Engineer: The target is a helix-turn-helix transcriptional regulator from Alphaproteobacteria: MTGDPEYIPEGRRERDSTVGQRLRELRKERGLSIAVLAKASGVPGSTISKIENGQLNPSLVHAINLASALDANLGFLVRPQDAHADFVVHRKVLRDAIRYPELALELQDLSCDSSRGILEARIGRIGPGAHSGKEGMRHKGEELCHVLEGRLRYELQDETIVLEKGGTLHFKCDRPHRWVNEAEGETTVLWVFSDGLSF

The starting nanobody, numbered sequentially along its chain, is: QVQLVESGGGSVQAGGSLRLSCAASGYTFRRYLMAWFRQAPGKGDERVAVIRISTGITNYADSVKGRFTISQDNAKNTVYLQMNSLKPEDTALYYCASKENTPHIPSPINWGQGTQVTVSS

Backbone model:
């Protein structure tokens, strides 16, 4: 036996912050010491310290008073735990496709929109002669394209890559990219992508 | 053609609140990335808040973090910007923008015309 087990608090799932971490971040952004925040909020400094260190969940009254003193939205400070399941199952194709007639393209969603995951996946059905346009596209994130049927040409900045059935291309999307269906008929692909919030 | 219609602007004293609305047309709303921008006099555009409609994931400018909340009502194809604890420096023309979050096709940005928010001392 090489040491005692350590208790891991239940319910922490976010990679970015807890209530206590958000409280500390806001307090420091406003340039407040714990003592000053305690005075402004009416919440004892020891209570603030315990909340920040993850040793105490704030009561609703404390959260309201802290948010008010920090000039912050209560919902930003005290987020409900996400209620989404760890996994989602779709045993049948239940999602309608969206058609883009001008591009001769149909995109069918495979991923669950409410999962709050970082990946999205779609089946693309690309008509004969279809292409994404003359200009290369670019954005944050990564894409993977796997050809299920047909033949798809990618222009990836200065590279030309042809994918046939079973072919896979994985790339960072900040590289300019466009595609062209080179099959006589429809090309079918699996697209998987991640995307940051990008404007 | 996607159209964006903002509403909810107006005048308020410092410390007050306003809620802006942006209604979007089109059947692809659930694939939109929606944003609020603002332009204060003599300043460039600032991206204030962004929401991915499909997931509800949000991001905020540091200047409004904790005070502003972007949210969505998918039944109405609408996003909101709840602005609390308003300050005089929040005075600006606020406008929404959208793009289809579909990386496999060109996704042009659609711009609203804007709604004025004025915060007095």
């Amino acid at each position: 036996m090489t040491g005692d087990p350590e208790y891991i608090p239940e319910g922490r799932r976010e990679r970015d912050s807890t209530v206590g971490q958000r409280l500390r971040e806001l307090r420091k952004e406003r340039g407040l010491s714990i003592a000053v925040l305690a005075k402004a909020s009416g919440v004892p400094g020891s209570t603030i310290s315990k909340i920040e260190n993850g040793q105490l969940n704030p009561s609703l009254v404390h959260a309201i008073n802290l948010a008010s003193a920090l000039d912050a939205n209560l919902g930003f400070l005290v987020r409900p735990q996400d209620a989404h399941a760890d996994f989602v199952v779709h045993r049948k194709v239940l999602r309608d496709a969206i058609r883009y007639p001008e591009l001769a393209l149909e995109l069918q969603d495979l991923s669950c929109d409410s999962s709050r995951g970082i990946l999205e996946a779609r089946i693309g059905r690309i008509g004969p002669g279809a292409h994404s346009g003359k200009e290369g596209m670019r954005h944050k994130g990564e894409e993977l394209c796997h050809v299920l049927e047909g033949r798809l040409r990618y222009e990836l900045q200065d590279e030309t890559i042809v994918l046939e059935k079973g072919g896979t291309l994985h790339f960072k999307c900040d590289r300019p990219h466009r595609w062209v269906n080179e099959a006589e008929g429809e090309t079918t692909v699996l697209w998987v992508f991640s995307d940051g919030l990008s404007f | 053609q996607v159209q964006l219609v903002e509403s909810g602007g107006g005048s308020v004293q410092a410390g007050g609140s306003l809620r802006l609305s942006c209604a979007a047309s089109g059947y692809t709303f659930r694939r939109y990335l929606m944003a609020w921008f603002r332009q204060a006099p003599g300043k460039g555009d600032e991206r204030v808040a962004v929401i991915r409609i499909s997931t509800g994931i949000t991001n905020y400018a540091d200047s409004v973090k904790g005070r502003f909340t972007i949210s969505q009502d998918n039944a109405k194809n609408t996003v909101y910007l709840q602005m609390n604890s308003l300050k005089p420096e929040d005075t600006a023309l606020y406008y929404c923008a959208s793009k289809e979050n579909t990386p496999h096709i060109p996704s042009p940005i659609n711009w609203g015309q804007g709604t004025q928010v004025t915060v007095s001392s």

All structures and binding outcomes here are computed predictions, not measurements.

Can you tell me whether Ala35→Val/Ile105→Leu improves or worsens binding? The binder's Ala35 rests against target Phe199, and its Ile105 against target Tyr100 and Leu103.

Analyst: It greatly worsens predicted binding, so the starting design remains the parent sequence. No reliable pose emerges. Either site may be sensitive to side-chain shape, but their effects can't be separated.

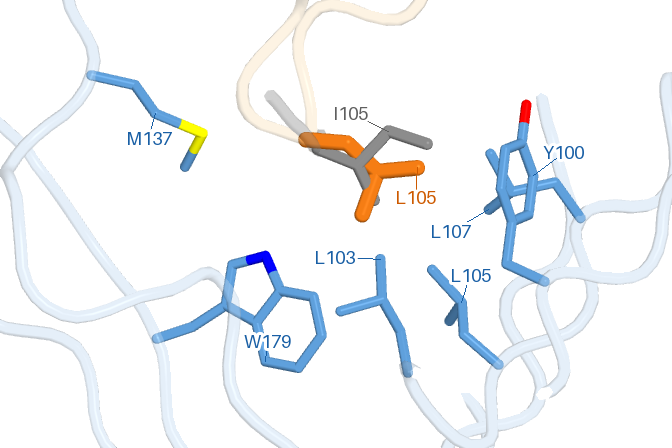
Ile105→Leu near target Tyr100 and Leu103, with the old side chain gray, the new one orange and target residues blue. Here and below, any dashes link polar atoms that lie close in one sampled model; the text follows the consensus of the predictions, so the two can differ.

Engineer: Does Met34→Val/Val50→Met/Asn59→Ala/Pro103→Ala compromise recognition? Met34 grazes target Phe199, Val50 meets target Leu197 and Phe199, Asn59 meets Leu197, and Pro103 sits against target His139, Glu143 and Phe193.

Analyst: Yes, predicted recognition is compromised, and the parent sequence stays. The pose shifts, and positions 50 and 59 let go of target Leu197. Ala103 keeps target Phe193 and bonds to His139 through its own backbone, but thinner packing may explain the decline.

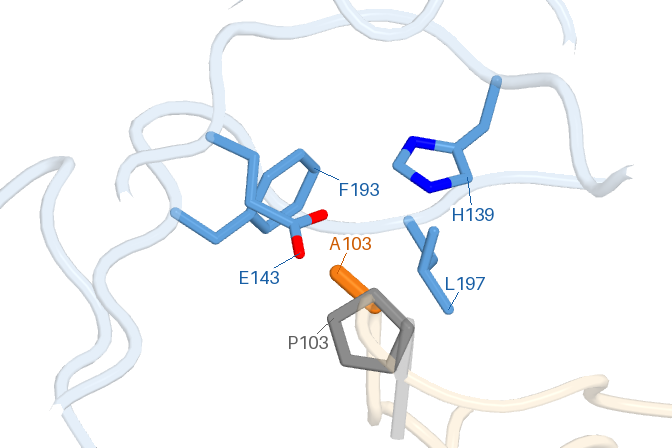
Pro103→Ala beside target His139, Glu143 and Phe193.

Engineer: Does the binder do better with Thr102→Ile/Ile109→Tyr? In CDR3, Thr102 hydrogen-bonds to target Arg122, and Ile109 leans on target Phe199.

Analyst: No, it is predicted to bind far worse, and both mutations are dropped. The complex is uncertain. Isoleucine's side chain cannot make that hydrogen bond, and tyrosine might crowd Phe199.

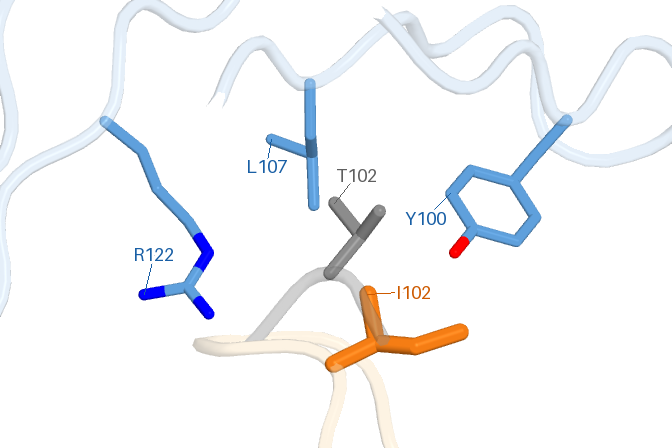
Thr102→Ile among target Tyr100, Leu107 and Arg122.

Engineer: Would Ser98→Phe/Pro103→Tyr be expected to bind less well than the parent sequence? Ser98 only brushes target Phe199, while Pro103 fits against target His139, Glu143 and Phe193.

Analyst: Yes, much weaker binding is predicted, so neither is kept. There is no trustworthy pose, though two large rings may be more than this loop can accommodate.

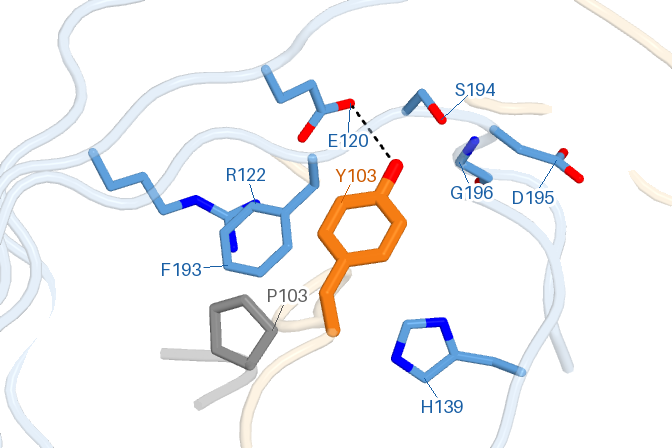
Pro103→Tyr near target Arg122, His139 and Phe193.

Engineer: Weaker or stronger: the binder with Leu33→Ile/Ser98→Thr? Leu33 in CDR1 presses on target Phe199, which Ser98 just reaches.

Analyst: Neither; predicted binding is about the same, and the parent sequence stands. In a shifted pose, Ile33 spans target Leu197, Ser198 and Phe199, while Thr98 stays peripheral. These conservative changes seem to preserve the greasy surroundings of Phe199.

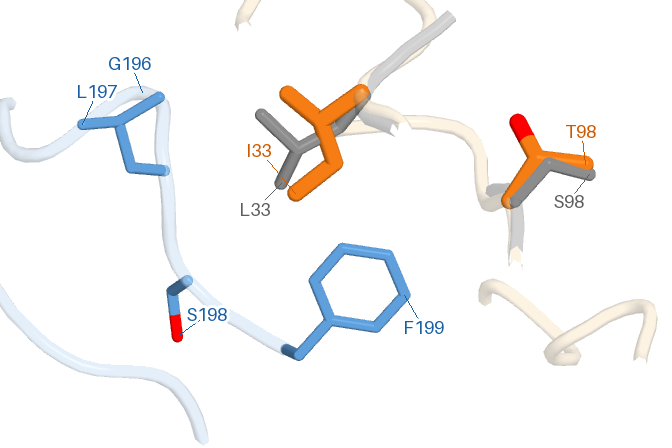
Leu33→Ile/Ser98→Thr by target Leu197 and Phe199, with the old binder overlaid on the new pose.

Engineer: Suppose Arg31→Asn/Thr102→Val were present. Would this be a poorer binder? Arg31 forms a salt bridge with target Asp109, hydrogen-bonds to target Tyr100 and the Leu107 backbone, and lies against target Ile98 and the like-charged Arg122. Thr102 bonds to that same arginine.

Analyst: Yes, a poorer one by prediction, so it is set aside. Asn31 only skims target Ile98, and Val102 makes just glancing contacts. Losing the polar bonds probably outweighs any relief from charge repulsion.

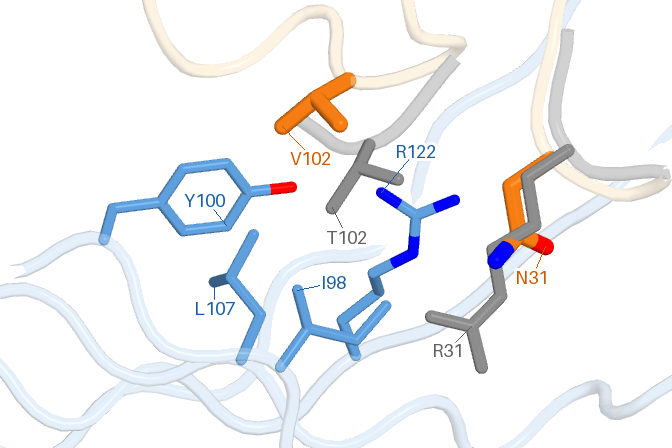
Arg31→Asn/Thr102→Val near target Ile98, Tyr100 and Arg122, with the old binder overlaid on the new pose.

Engineer: Can you tell me whether Pro103→Thr/His104→Val improves or worsens binding? Pro103 meets target His139, Glu143 and Phe193. His104 nestles against target Leu107, Trp191 and Phe193, and its backbone bonds to target Trp179.

Analyst: It worsens predicted binding, leaving the parent sequence in place. Val104 keeps the histidine's partners, but Thr103 holds only Phe193, and the shifted binder loses the bond from Thr102 to target Arg122. That points toward the loss of proline, without isolating it.

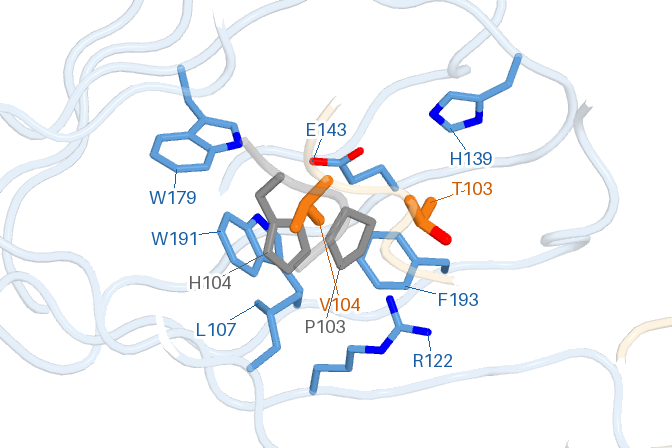
Pro103→Thr/His104→Val among target His139, Trp179, Trp191 and Phe193.

Engineer: Does Thr58→Gln/Pro103→Ala compromise recognition? Thr58 in CDR2 hardly reaches target Leu197, and Pro103 has its seat on target His139, Glu143 and Phe193.

Analyst: Yes, modelled recognition suffers, and the variant is discarded. Its placement is too uncertain to interpret. Each variant replacing Pro103 has fared worse, which suggests that the rigid ring helps shape CDR3, although other mutations always came along.

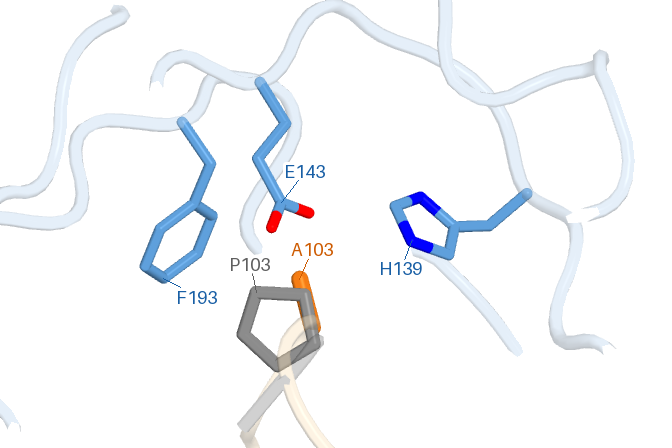
Pro103→Ala with target His139, Glu143 and Phe193.

Engineer: Does the binder do better with Ile53→Leu/Ile57→Arg/Thr58→Leu/Thr102→Glu? Ile53 has no lasting contact, Ile57 grazes target Gly117 and Leu197, and Thr58 grazes Leu197. Thr102 has its hydrogen bond to target Arg122.

Analyst: Yes, it is predicted to bind better, and all four mutations enter the parent sequence. Glu102 forms a salt bridge with target Arg122 and lies against target Leu107. Arg57 and Leu58 touch the target only lightly, and Leu53 still has no steady partner. Pairing the target's arginine with an opposite charge is the likeliest benefit, though no mutation is tested alone.

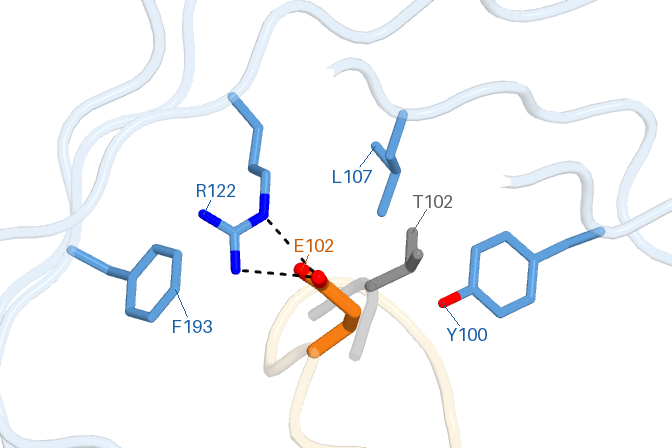
Thr102→Glu beside target Leu107 and Arg122.

Engineer: Would Asn101→Gly/Ile105→Val be expected to bind less well than this parent sequence? Asn101 now lacks a steady partner, and Ile105 rests on target Tyr100 and Leu103.

Analyst: No, better binding is expected, and both are carried forward. The pose shifts, with Val105 keeping the same partners and Gly101 brushing target Tyr100 and Gly196. The contacts don't explain the gain; perhaps smaller residues let CDR3 settle more comfortably.

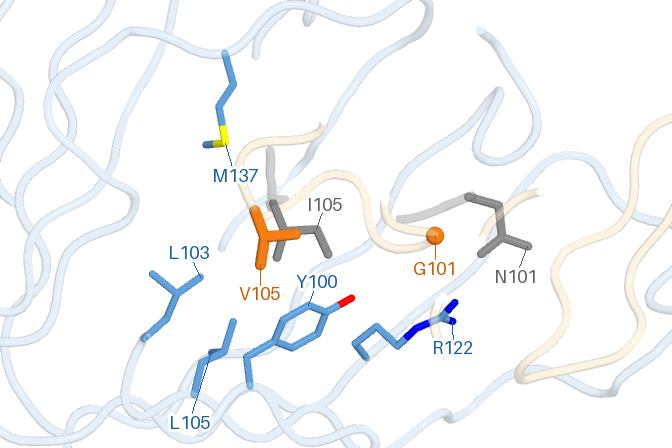
Asn101→Gly/Ile105→Val near target Tyr100, Leu103 and Arg122.

Engineer: Weaker or stronger: Ala35→Tyr/Ala97→Tyr/Gly101→Arg/His104→Asn? Both alanines touch target Phe199, and Gly101 skims target Tyr100 and Gly196. His104 meets target Trp191 and Phe193, with its backbone bond to Trp179.

Analyst: Far weaker in the prediction, so the parent sequence holds. Neither tyrosine packs against Phe199, which also leaves binder Leu33 and Phe37, as though its pocket had been filled. Arg101 brings positive charge close to target Arg122. Asn104 gains hydrogen bonds to target Glu143 and His177, but these do not rescue the variant.

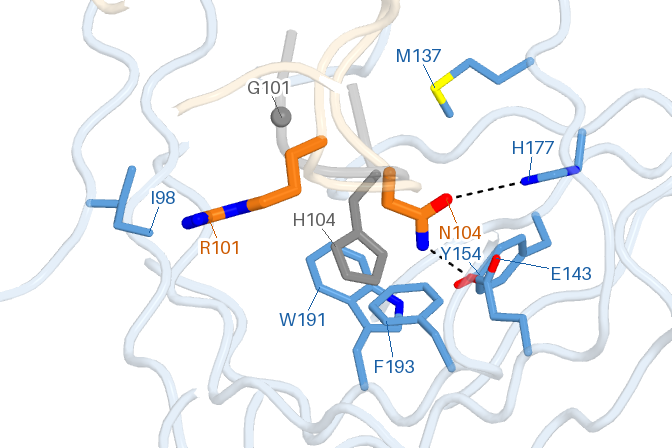
Gly101→Arg/His104→Asn with target Glu143, His177 and Trp191.

Engineer: Suppose Arg52→His/His104→Tyr were present. Would this be a poorer binder? Arg52 salt-bridges to target Glu120, bonds to the target's Gly196 backbone and touches its Leu197, close to its like-charged Arg122. His104 lies on target Trp191 and Phe193.

Analyst: Yes, a much poorer one is predicted, and neither mutation stays. The pose moves, and His52 loses the salt bridge and hydrogen bond. Tyr104 adds bonds to the target backbone at Glu120 and Phe193, yet extra contacts need not mean a better fit. The lost charge pair, the larger ring or both may be responsible.

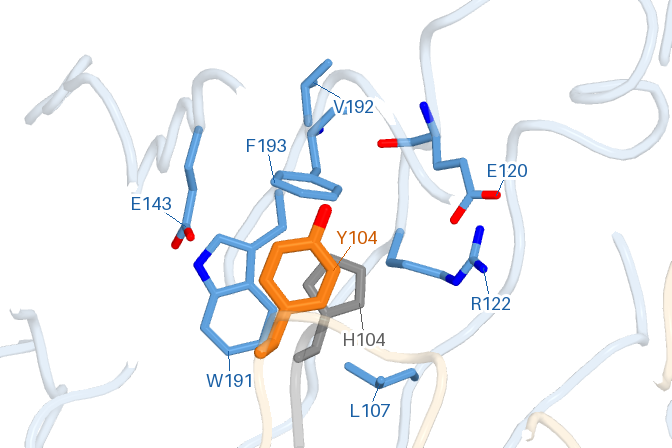
His104→Tyr among target Glu120, Trp191 and Phe193, with the old binder overlaid on the new pose.

Engineer: Can you tell me whether Arg52→Asp/Arg57→Ser/Glu102→Thr/His104→Tyr improves or worsens binding? Both arginines now pair with target Glu120, Glu102 pairs with target Arg122, and His104 meets target Trp191 and Phe193.

Analyst: It sharply worsens predicted binding, and the parent sequence is retained. No dependable complex appears. Removing those salt bridges while putting an acid where Arg52 faced Glu120 plausibly spoils the charge match, and tyrosine may add strain.

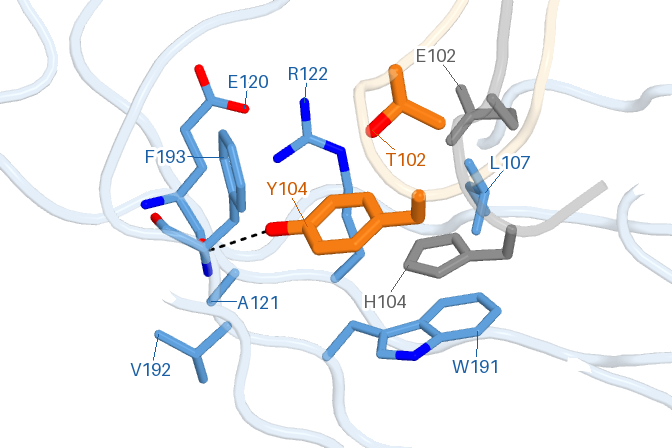
Glu102→Thr/His104→Tyr near target Glu120, Arg122 and Trp191.

Engineer: Does Leu33→Phe/Glu102→Pro compromise recognition? Leu33 contacts target Leu197 and Phe199. Glu102 lies along target Ile98, Tyr100 and Leu107 while pairing with Arg122.

Analyst: Yes, predicted recognition is badly compromised, so both are rejected. The binder finds no convincing position. Proline removes the charge and restricts the backbone, while phenylalanine could intrude on the space for Phe199.

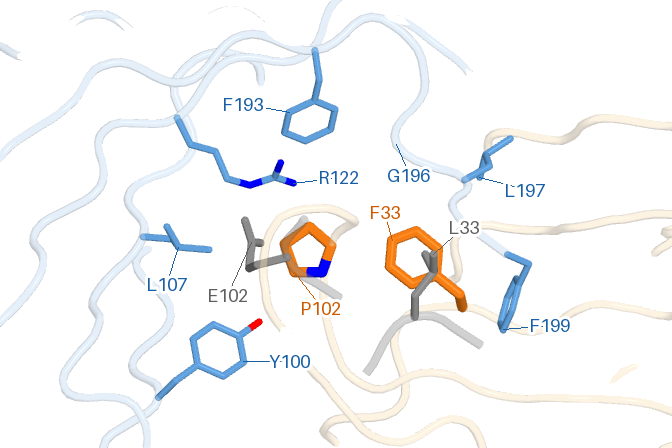
Leu33→Phe/Glu102→Pro with target Arg122, Leu197 and Phe199.

Engineer: Does the binder do better with Ala35→Ser/Thr55→Ser/Arg57→Asn/Leu58→Thr? Ala35 meets target Phe199, Thr55 skims target Arg95 and Asp109, and Leu58 skims target Leu197. Arg57 pairs with target Glu120, touches Leu197 and bonds to the target's Gly117 backbone.

Analyst: No, computed binding is far worse, and the parent sequence is unchanged. Ser35 still meets Phe199, and Ser55 and Thr58 remain marginal, but Asn57 loses the salt bridge and hydrogen bond. That loss is a likely cause, and a hydroxyl beside the phenyl ring may also cost something.

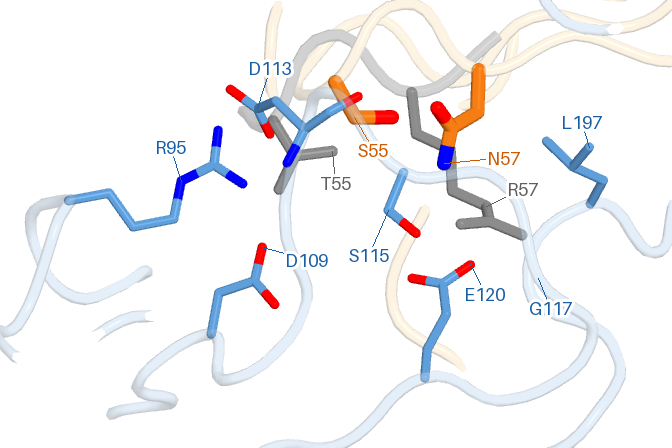
Thr55→Ser/Arg57→Asn near target Asp113, Gly117 and Glu120.

Engineer: Would Arg52→Lys/Thr55→Ser be expected to bind less well than the parent sequence? Arg52 engages target Glu120, Gly196 and Leu197 near target Arg122, while Thr55 just reaches target Arg95 and Asp109.

Analyst: No, better binding is predicted, and both mutations are adopted. Lys52 keeps the Glu120 salt bridge and the bond to the Gly196 backbone, remains near Arg122 and no longer presses on Leu197. Ser55 merely grazes Asp109. Keeping the positive charge probably preserves the pairing, but the contacts don't show why the variant improves.

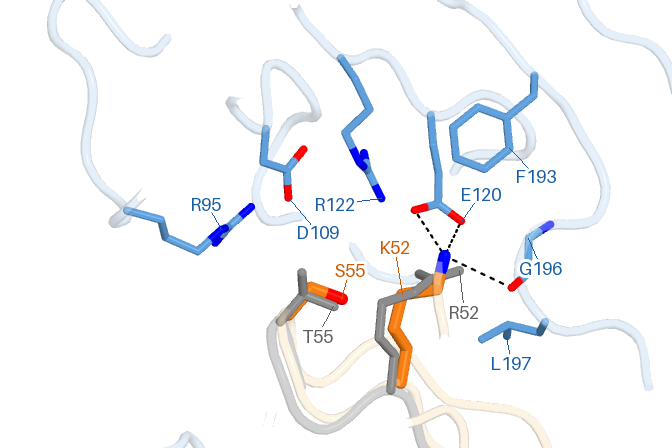
Arg52→Lys/Thr55→Ser beside target Asp109, Glu120 and Gly196.

Engineer: Which design comes out best overall?

Analyst: That one, which is predicted to bind far better than the start and has a confidently modelled interface. It carries Arg52→Lys/Ile53→Leu/Thr55→Ser/Ile57→Arg/Thr58→Leu/Asn101→Gly/Thr102→Glu/Ile105→Val.

Its sequence is: QVQLVESGGGSVQAGGSLRLSCAASGYTFRRYLMAWFRQAPGKGDERVAVIKLSSGRLNYADSVKGRFTISQDNAKNTVYLQMNSLKPEDTALYYCASKEGEPHVPSPINWGQGTQVTVSS

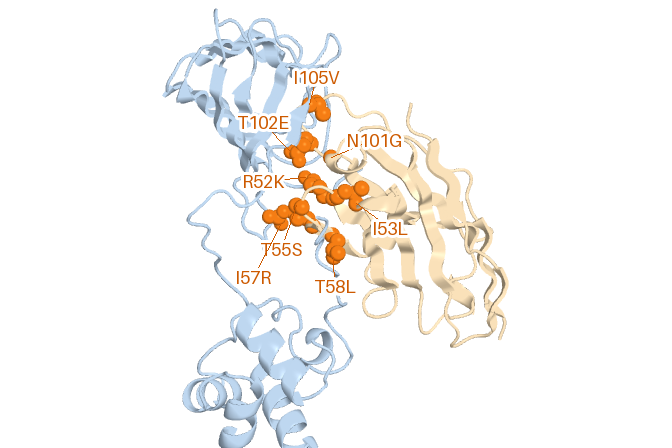
The final complex, with the target pale blue, the binder pale orange and side chains that differ from the start as orange spheres.

Engineer: What does this target want from a binder?

Analyst: The predictions favor matched charges: positive side chains at binder positions 52 and 57 for target Glu120, and glutamate at 102 for target Arg122.

They also favor a largely hydrophobic pocket for target Phe199, lined by binder Leu33, Ala35, Phe37, Val50, Ala97, Lys99 and Ile109, with 35 and 97 kept small. In CDR3, Pro103 fits against target His139 and Phe193, while His104 lies on target Trp191 and Phe193 and bonds through its backbone to Trp179. Glycine at 101 and valine at 105 do well together, the valine covering target Tyr100 and Leu103.

The predictions disfavor new aromatic bulk around the Phe199 pocket or at 103 and 104, replacing Pro103, removing the salt bridges and adding positive charge near target Arg122. Because every variant combines mutations, these patterns are firmer than the case for any single substitution.